The target is a RiboL-PSP-HEPN domain-containing protein from Alphaproteobacteria, possibly just one domain of it.

Target sequence: MIRTLLEKAIQDTVMSFQRLNEQLYERQSGKTARRNAFQNLDVGSDLWKAEIGHAYVDLIGQAKLDQLKIYFQQRHLLAHQQGIVDQDYIDRSGDKTYAAGQRLLIRDSVVREFADVIEELSHELTKKIGP

Starting minibinder: KVSSRKIVAIAQANIFWYFFAVLKRILDGDSDLPELKEQADSLKEKLKEVKEEADDEDEDKIEELEEEVERVDEIVDELE

Folding the sequences together gives this model.
Amino acid sequence: MIRTLLEKAIQDTVMSFQRLNEQLYERQSGKTARRNAFQNLDVGSDLWKAEIGHAYVDLIGQAKLDQLKIYFQQRHLLAHQQGIVDQDYIDRSGDKTYAAGQRLLIRDSVVREFADVIEELSHELTKKIGP
Amino acid sequence: KVSSRKIVAIAQANIFWYFFAVLKRILDGDSDLPELKEQADSLKEKLKEVKEEADDEDEDKIEELEEEVERVDEIVDELE
Repeated sequence: MIRTLLEKAIQDTVMSFQRLNEQLYERQSGKTARRNAFQNLDVGSDLWKAEIGHAYVDLIGQAKLDQLKIYFQQRHLLAHQQGIVDQDYIDRSGDKTYAAGQRLLIRDSVVREFADVIEELSHELTKKIGP
Repeated sequence: KVSSRKIVAIAQANIFWYFFAVLKRILDGDSDLPELKEQADSLKEKLKEVKEEADDEDEDKIEELEEEVERVDEIVDELE
């Protein structure tokens, strides 16, 4: 597996999730969410709690939500910091496997776990919204 | 208006699940490119039908969906 492909997969997973949430939210609420709201898990969670009474934590639990938060922070590094870990990442994520200045290593297992949790969350969300 | 939003949302969901089908095959080492490209072509044709049925105000969203399918299709091309 090529490293660049795995890094792209992380970024594309977030984008795919964002696009799905935008369309589902517009269908459910009749409103258009603010720009990039669904690139931020806390903002997206608040929007769904307000609209359907369920936050993301209510759909997948705290442990899986914590995993997603780390992966979204890694996507931020990939998109804006060329994959280079900074102190802000370490402080926010609690990820002690990196030091500032190191480059993220995206393993295929991380991509698979991220995809599985995103699919689970998306499935649960779709079930709550209904046809 | 409600019908158009529902059509767009269904199209987005189809592309979402296509992306993960592609990703999982890549992760499993299964890169049967003709089949993956046929799936992409089928989605592109479906989007043309949706574009004809959707309201004019949703055309930008449909164009974004078309770009998303192209982005996933590019991942398949990079395996070559």

Every structure and binding change described here is a computational prediction, not an experimental observation.

The first candidate carries I26E, in the binder's first helix, where Ile26 rests against target Met1. The change seems to hurt predicted binding badly and is dropped. Glu26 lies against target Leu5 instead, and binder Lys6 ends up near the like-charged target Arg27. A carboxylate is costly to pull out of water, so it probably makes a poor partner for this nonpolar patch.

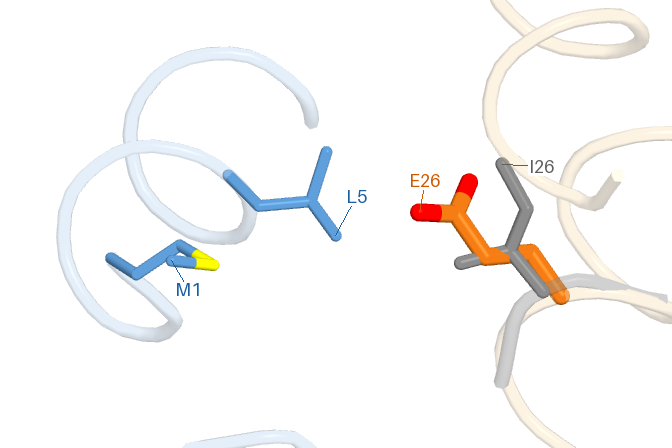
I26E is shown with target Met1 and Leu5, the old side chain in gray, the new one in orange and the target's residues in blue. Here and below, any dashes link polar atoms that lie close in one sampled model; the text follows the consensus of the predictions, so the two can differ.

Next comes F16L/F20I/E68Q. Binder Phe16 touches target Ser16, Leu20, Ile118 and Ser122; Phe20 touches target Thr13, Ala115, Ile118 and Glu119; and Glu68, in the third helix, lies against target Arg19. Once these swaps are in, predicted affinity is much higher, and this candidate becomes the parent. Leu16 contacts target Ser16 and Phe17, Ile20 keeps only Glu119, and Gln68 meets Met15. The binder's Gln12, Gln68 and Leu16 backbone all gain hydrogen bonds to target Ser16. Smaller side chains may let the helix settle into these bonds, though no swap can be credited alone.

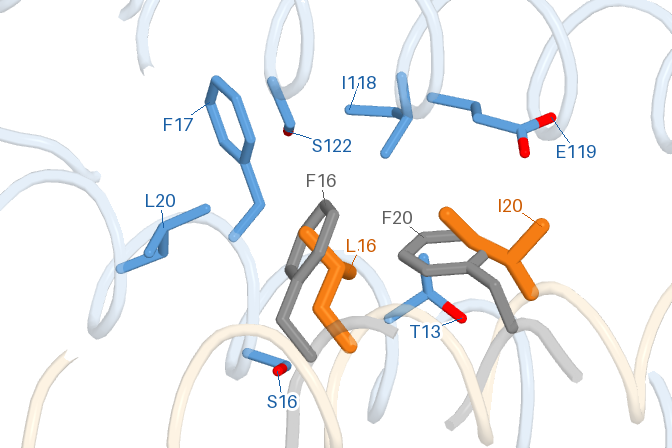
F16L and F20I are shown with target Thr13, Ser16, Phe17, Leu20, Ile118, Glu119 and Ser122.

In R5D/L27Q/E64W, the outgoing Arg5 leans on target Arg27, Leu27 nestles among target Leu6, Asp108, Val111 and Arg112, and Glu64 forms a salt bridge with target Arg19. The binder is predicted to fall far short of the parent. No reliable bound structure emerges, so there are no new contacts to read. Losing a hydrophobic anchor and a charge pair together is a plausible cause.

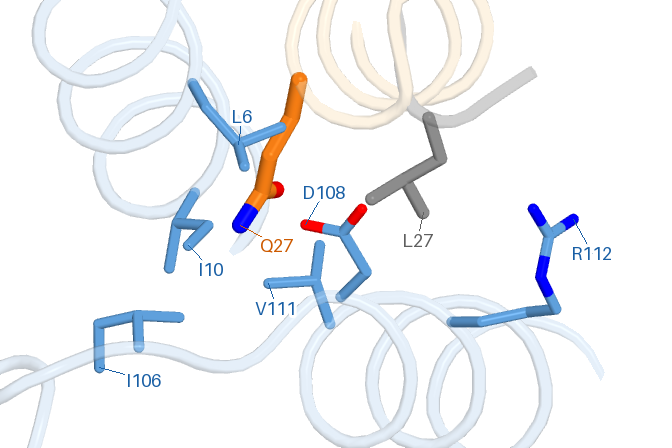
L27Q is overlaid on the parent's pose, near target Leu6, Asp108, Val111 and Arg112.

R5Y/Q12D/L27E revisits Arg5 and Leu27 and also replaces Gln12, which hydrogen bonds to target Ser16 and lies along Arg19, Leu20 and Gln23. The change seems to hurt modelled binding severely, and the binder cannot be placed with confidence. Glu27 would bring a negative charge beside target Asp108, while Asp12 might be too short to preserve glutamine's bond.

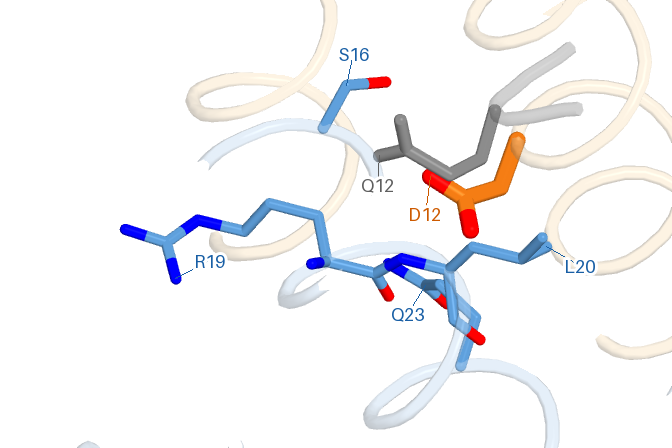
Q12D is overlaid on the parent's pose, with target Ser16, Arg19, Leu20 and Gln23.

L23F enlarges a first-helix leucine that sits against target Ala9, Ile10, Thr13 and Phe114. With it in the sequence, expected affinity is much lower. The ring additionally reaches target Leu6, Val111 and Ala115, but both it and binder Phe19 lose touch with target Thr13. Touching more residues need not mean fitting better: the rigid ring may disturb how the helix seats.

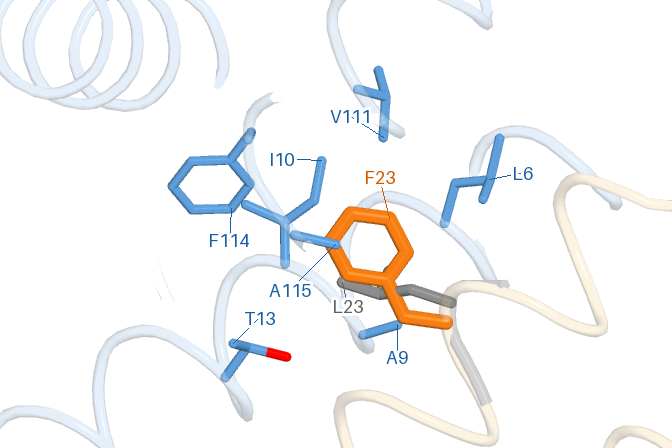
L23F is shown with target Leu6, Ala9, Ile10, Thr13, Val111, Phe114 and Ala115.

L27M changes only the leucine held by target Leu6, Asp108, Val111 and Arg112. This binder underperforms the parent in the prediction. Met27 keeps those neighbors except Arg112, and binder Glu78 loses its salt bridge to target Lys8. Since methionine is also hydrophobic, leucine's branched, less flexible shape probably matters here.

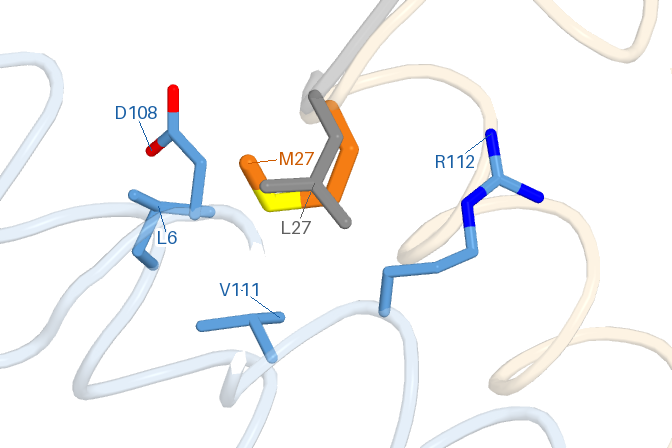
L27M is shown with target Leu6, Asp108, Val111 and Arg112.

K6N/D28L/Q68R replaces Lys6, which touches target Pro131; Asp28, which pairs with target Arg112; and Gln68, which touches target Met15 and bonds to Ser16. The change seems very harmful to predicted binding, leaving no trustworthy pose. Leucine cannot keep the salt bridge, and Arg68 could be repelled by target Arg19, but these effects cannot be separated.

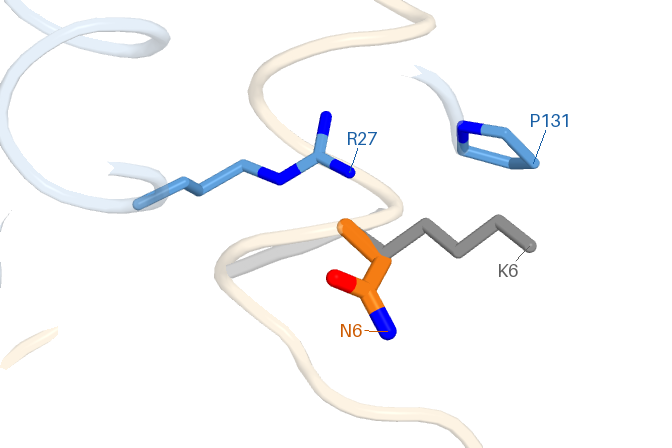
K6N is overlaid on the parent's pose, with target Arg27 and Pro131.

V8Y/K61Y/I75F introduces aromatic rings. Binder Val8 only grazes target Gln23, while in the third helix Lys61 touches Gln23 and pairs with target Glu26, and Ile75 meets target Leu5. With these swaps, computed affinity is lower. Tyr8 still makes little contact, Tyr61 hydrogen bonds to Glu26, and Phe75 spreads over target Leu5, Lys8 and Ala9. The added packing may not repay the lost salt bridge.

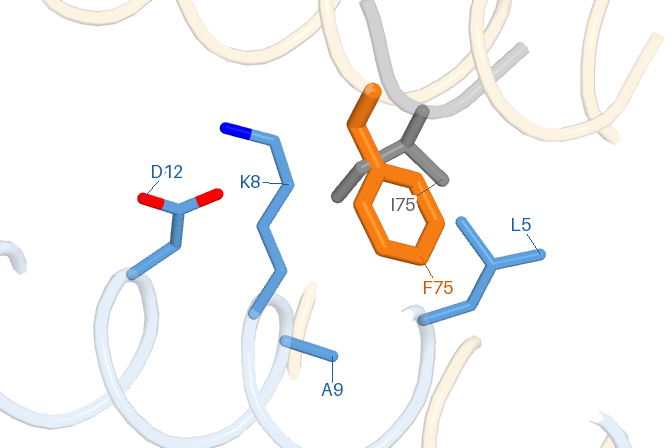
I75F is shown with target Leu5, Lys8, Ala9 and Asp12.

L16F/L23F/I26A alters Leu16, beside target Ser16 and Phe17; Leu23, in its hollow by target Ile10 and Phe114; and Ile26, now against target Leu5 and Leu6. The binder is predicted to trail the parent. Phe16 gains packing but lacks the backbone bond to Ser16, Phe23 touches only target Ala9 and Asp12, and Ala26 has no lasting contact. The loss is milder than with L23F alone, a reminder that swaps need not add up simply.

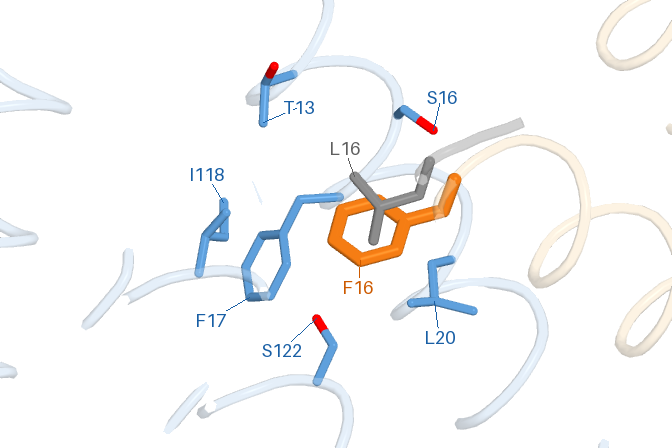
L16F is shown with target Thr13, Ser16, Phe17, Leu20, Ile118 and Ser122.

R5Q/L23W/I75H again replaces Leu23, along with Arg5, on target Arg27, and Ile75, on target Leu5. The change seems to hurt predicted binding greatly. Gln5 merely brushes target Glu26, His75 shifts to target Lys8 and Asp12, and Trp23 lies on target Leu5 and Ala9. Binder Leu16 also loses its backbone bond. Tryptophan appears too large for leucine's hollow, although the other swaps may share the blame.

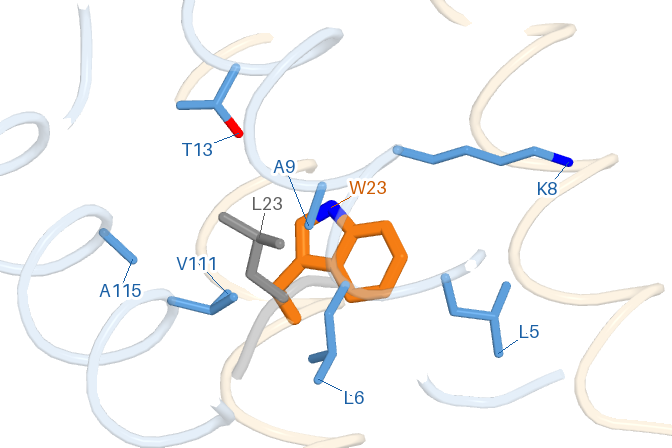
L23W is shown with target Leu5, Leu6, Lys8, Ala9, Thr13, Val111 and Ala115.

E78Q neutralizes a third-helix glutamate that touches target Leu5 and forms a salt bridge with Lys8. Once it is in, expected affinity is essentially unchanged, and the parent stays. Gln78 keeps the Leu5 contact, while binder Glu74 takes over the pairing with Lys8, which likely offsets the loss.

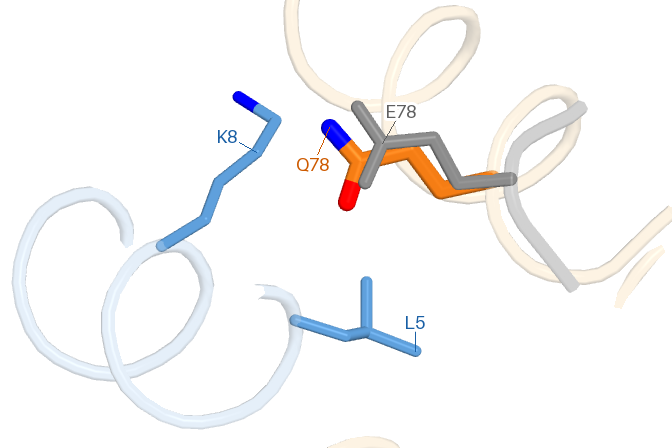
E78Q is shown with target Leu5 and Lys8.

L23Y/L27D/E78R replaces the leucines facing target Phe114 and Val111, plus the glutamate paired with target Lys8. This binder does far worse than the parent in the model and finds no dependable pose. A bulky ring at 23 and an acid at 27 probably spoil both hydrophobic anchors, and Arg78 would face a like charge.

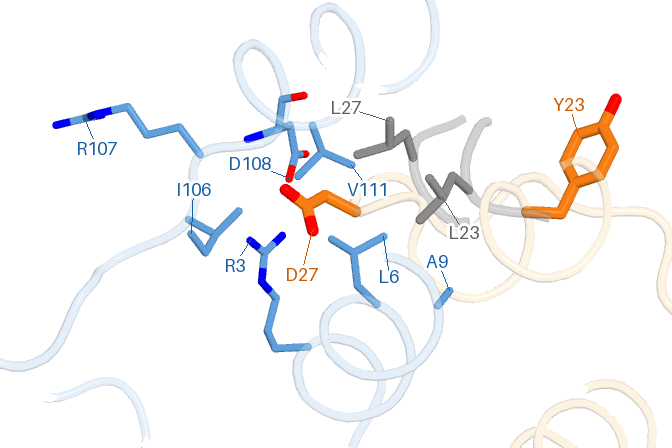
L23Y and L27D are overlaid on the parent's pose, near target Leu6, Ala9, Asp108 and Val111.

In A9R/L16A/Q68N, the outgoing Ala9 lightly touches target Leu20, Gln23 and Arg27, while Leu16 and Gln68 both hydrogen bond to target Ser16. The change seems to weaken predicted binding sharply, with no credible complex to inspect. Arginine may crowd and repel target Arg27, and shortening the other side chains could loosen the fit around Ser16.

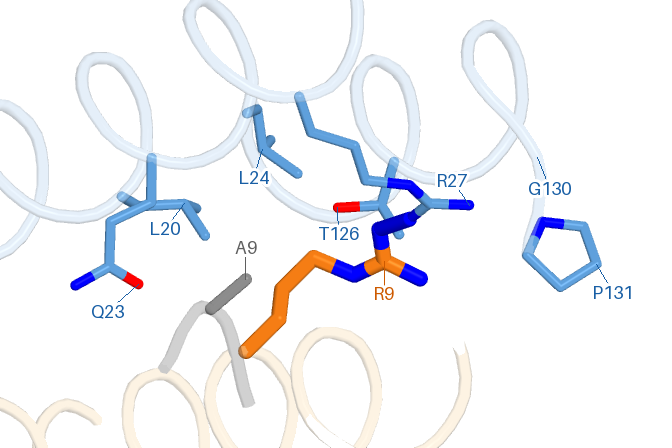
A9R is shown with target Leu20, Gln23, Leu24, Arg27, Thr126, Gly130 and Pro131.

V22F enlarges a first-helix valine that hardly reaches target Ala9. With this swap, predicted affinity is higher, and the candidate becomes the parent. Phe22 covers target Leu5 and Ala9, and binder Ile20 gains target Ile118, although a few other contacts lapse. Unlike position 23, this site apparently has spare room for a ring to bury more nonpolar surface.

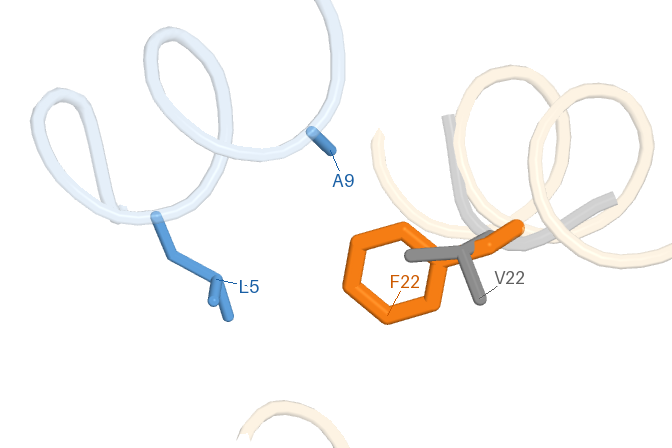
V22F is shown with target Leu5 and Ala9.

Q12I replaces the glutamine that now hydrogen bonds to target Ser16 and Gln23 while lying along Arg19 and Leu20. The binder is predicted to underperform the parent by a wide margin. Ile12 keeps the packing but neither bond, and binder Leu16 loses its backbone bond to Ser16 too. The amide appears to organize a polar network that hydrophobic contact cannot replace.

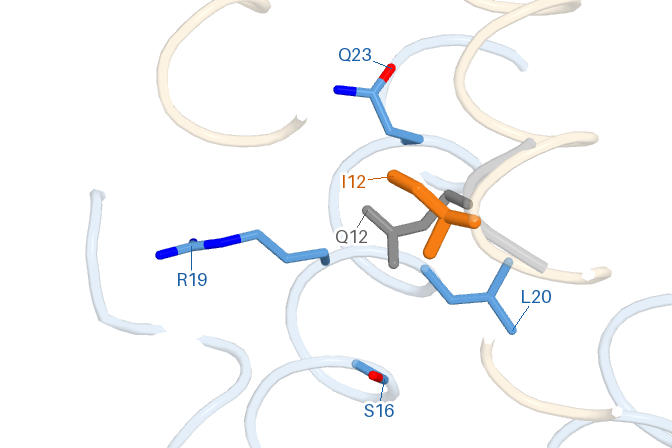
Q12I is shown with target Ser16, Arg19, Leu20 and Gln23.

A13L lengthens the neighboring alanine, which only skims target Leu20. The change seems to help predicted binding, and it is carried into the new parent. Leu13 reaches target Leu20, Thr126 and Pro131, while binder Ala9 also meets Pro131 and Arg5 bonds to the backbone of target Glu26. Leucine likely fills a gap that alanine leaves open.

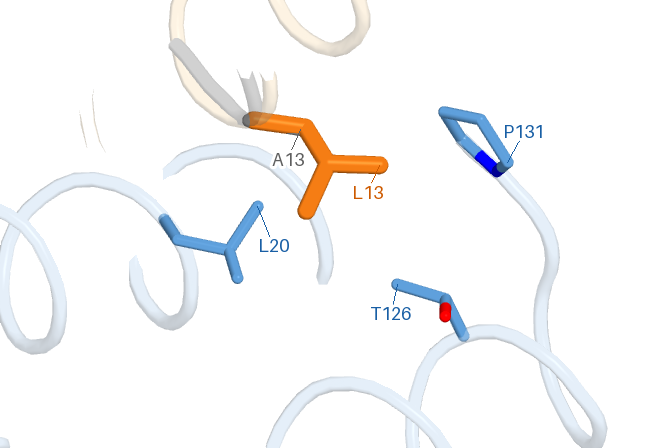
A13L is shown with target Leu20, Thr126 and Pro131.

E78D shortens the glutamate that rests on target Leu5 and pairs with Lys8. Once it is in, modelled affinity is about the same, so the parent is kept. Asp78 holds the salt bridge but gives up the packing. Together with E78Q, this suggests a forgiving position at the interface's edge.

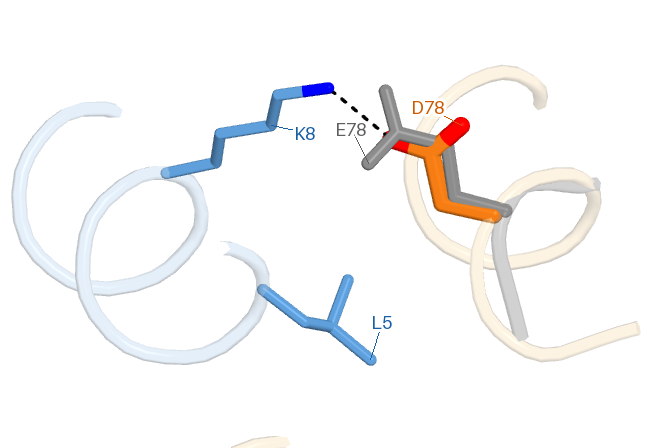
E78D is shown with target Leu5 and Lys8.

The best design overall carries A13L/F16L/F20I/V22F/E68Q and is predicted to bind far better than the starting minibinder.

Final sequence: KVSSRKIVAIAQLNILWYFIAFLKRILDGDSDLPELKEQADSLKEKLKEVKEEADDEDEDKIEELEEQVERVDEIVDELE

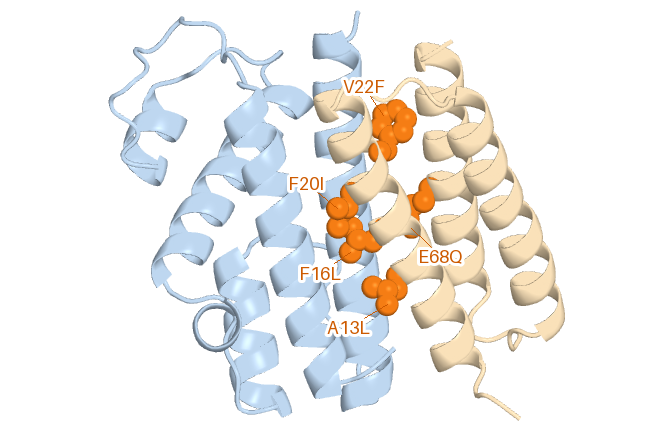
The final complex is shown with the target in pale blue, the binder in pale orange and the side chains that differ from the start as orange spheres.

The predictions favor a binder whose first helix presents closely fitted hydrophobic side chains: leucine at 23 against target Ala9 and Phe114, leucine at 27 against target Val111, and isoleucine at 26 near target Leu6. Extra bulk is favored where small residues barely reach nonpolar surface, as with binder Phe22 over target Leu5 and binder Leu13 by target Leu20. Around target Ser16, they favor the binder's Gln12, with Leu16, Ile20 and Gln68 supported only as a group.

The favored design also keeps salt bridges from binder Lys24, Asp28, Lys61 and Glu64 to target Asp116 and Glu119, Arg112, Glu26 and Arg19, respectively, though none is tested alone. Binder position 78 tolerates glutamine or aspartate. The predictions argue against aromatic rings at 23, an acid at 26, methionine and probably polar residues at 27, and giving up the hydrogen bonds at 12.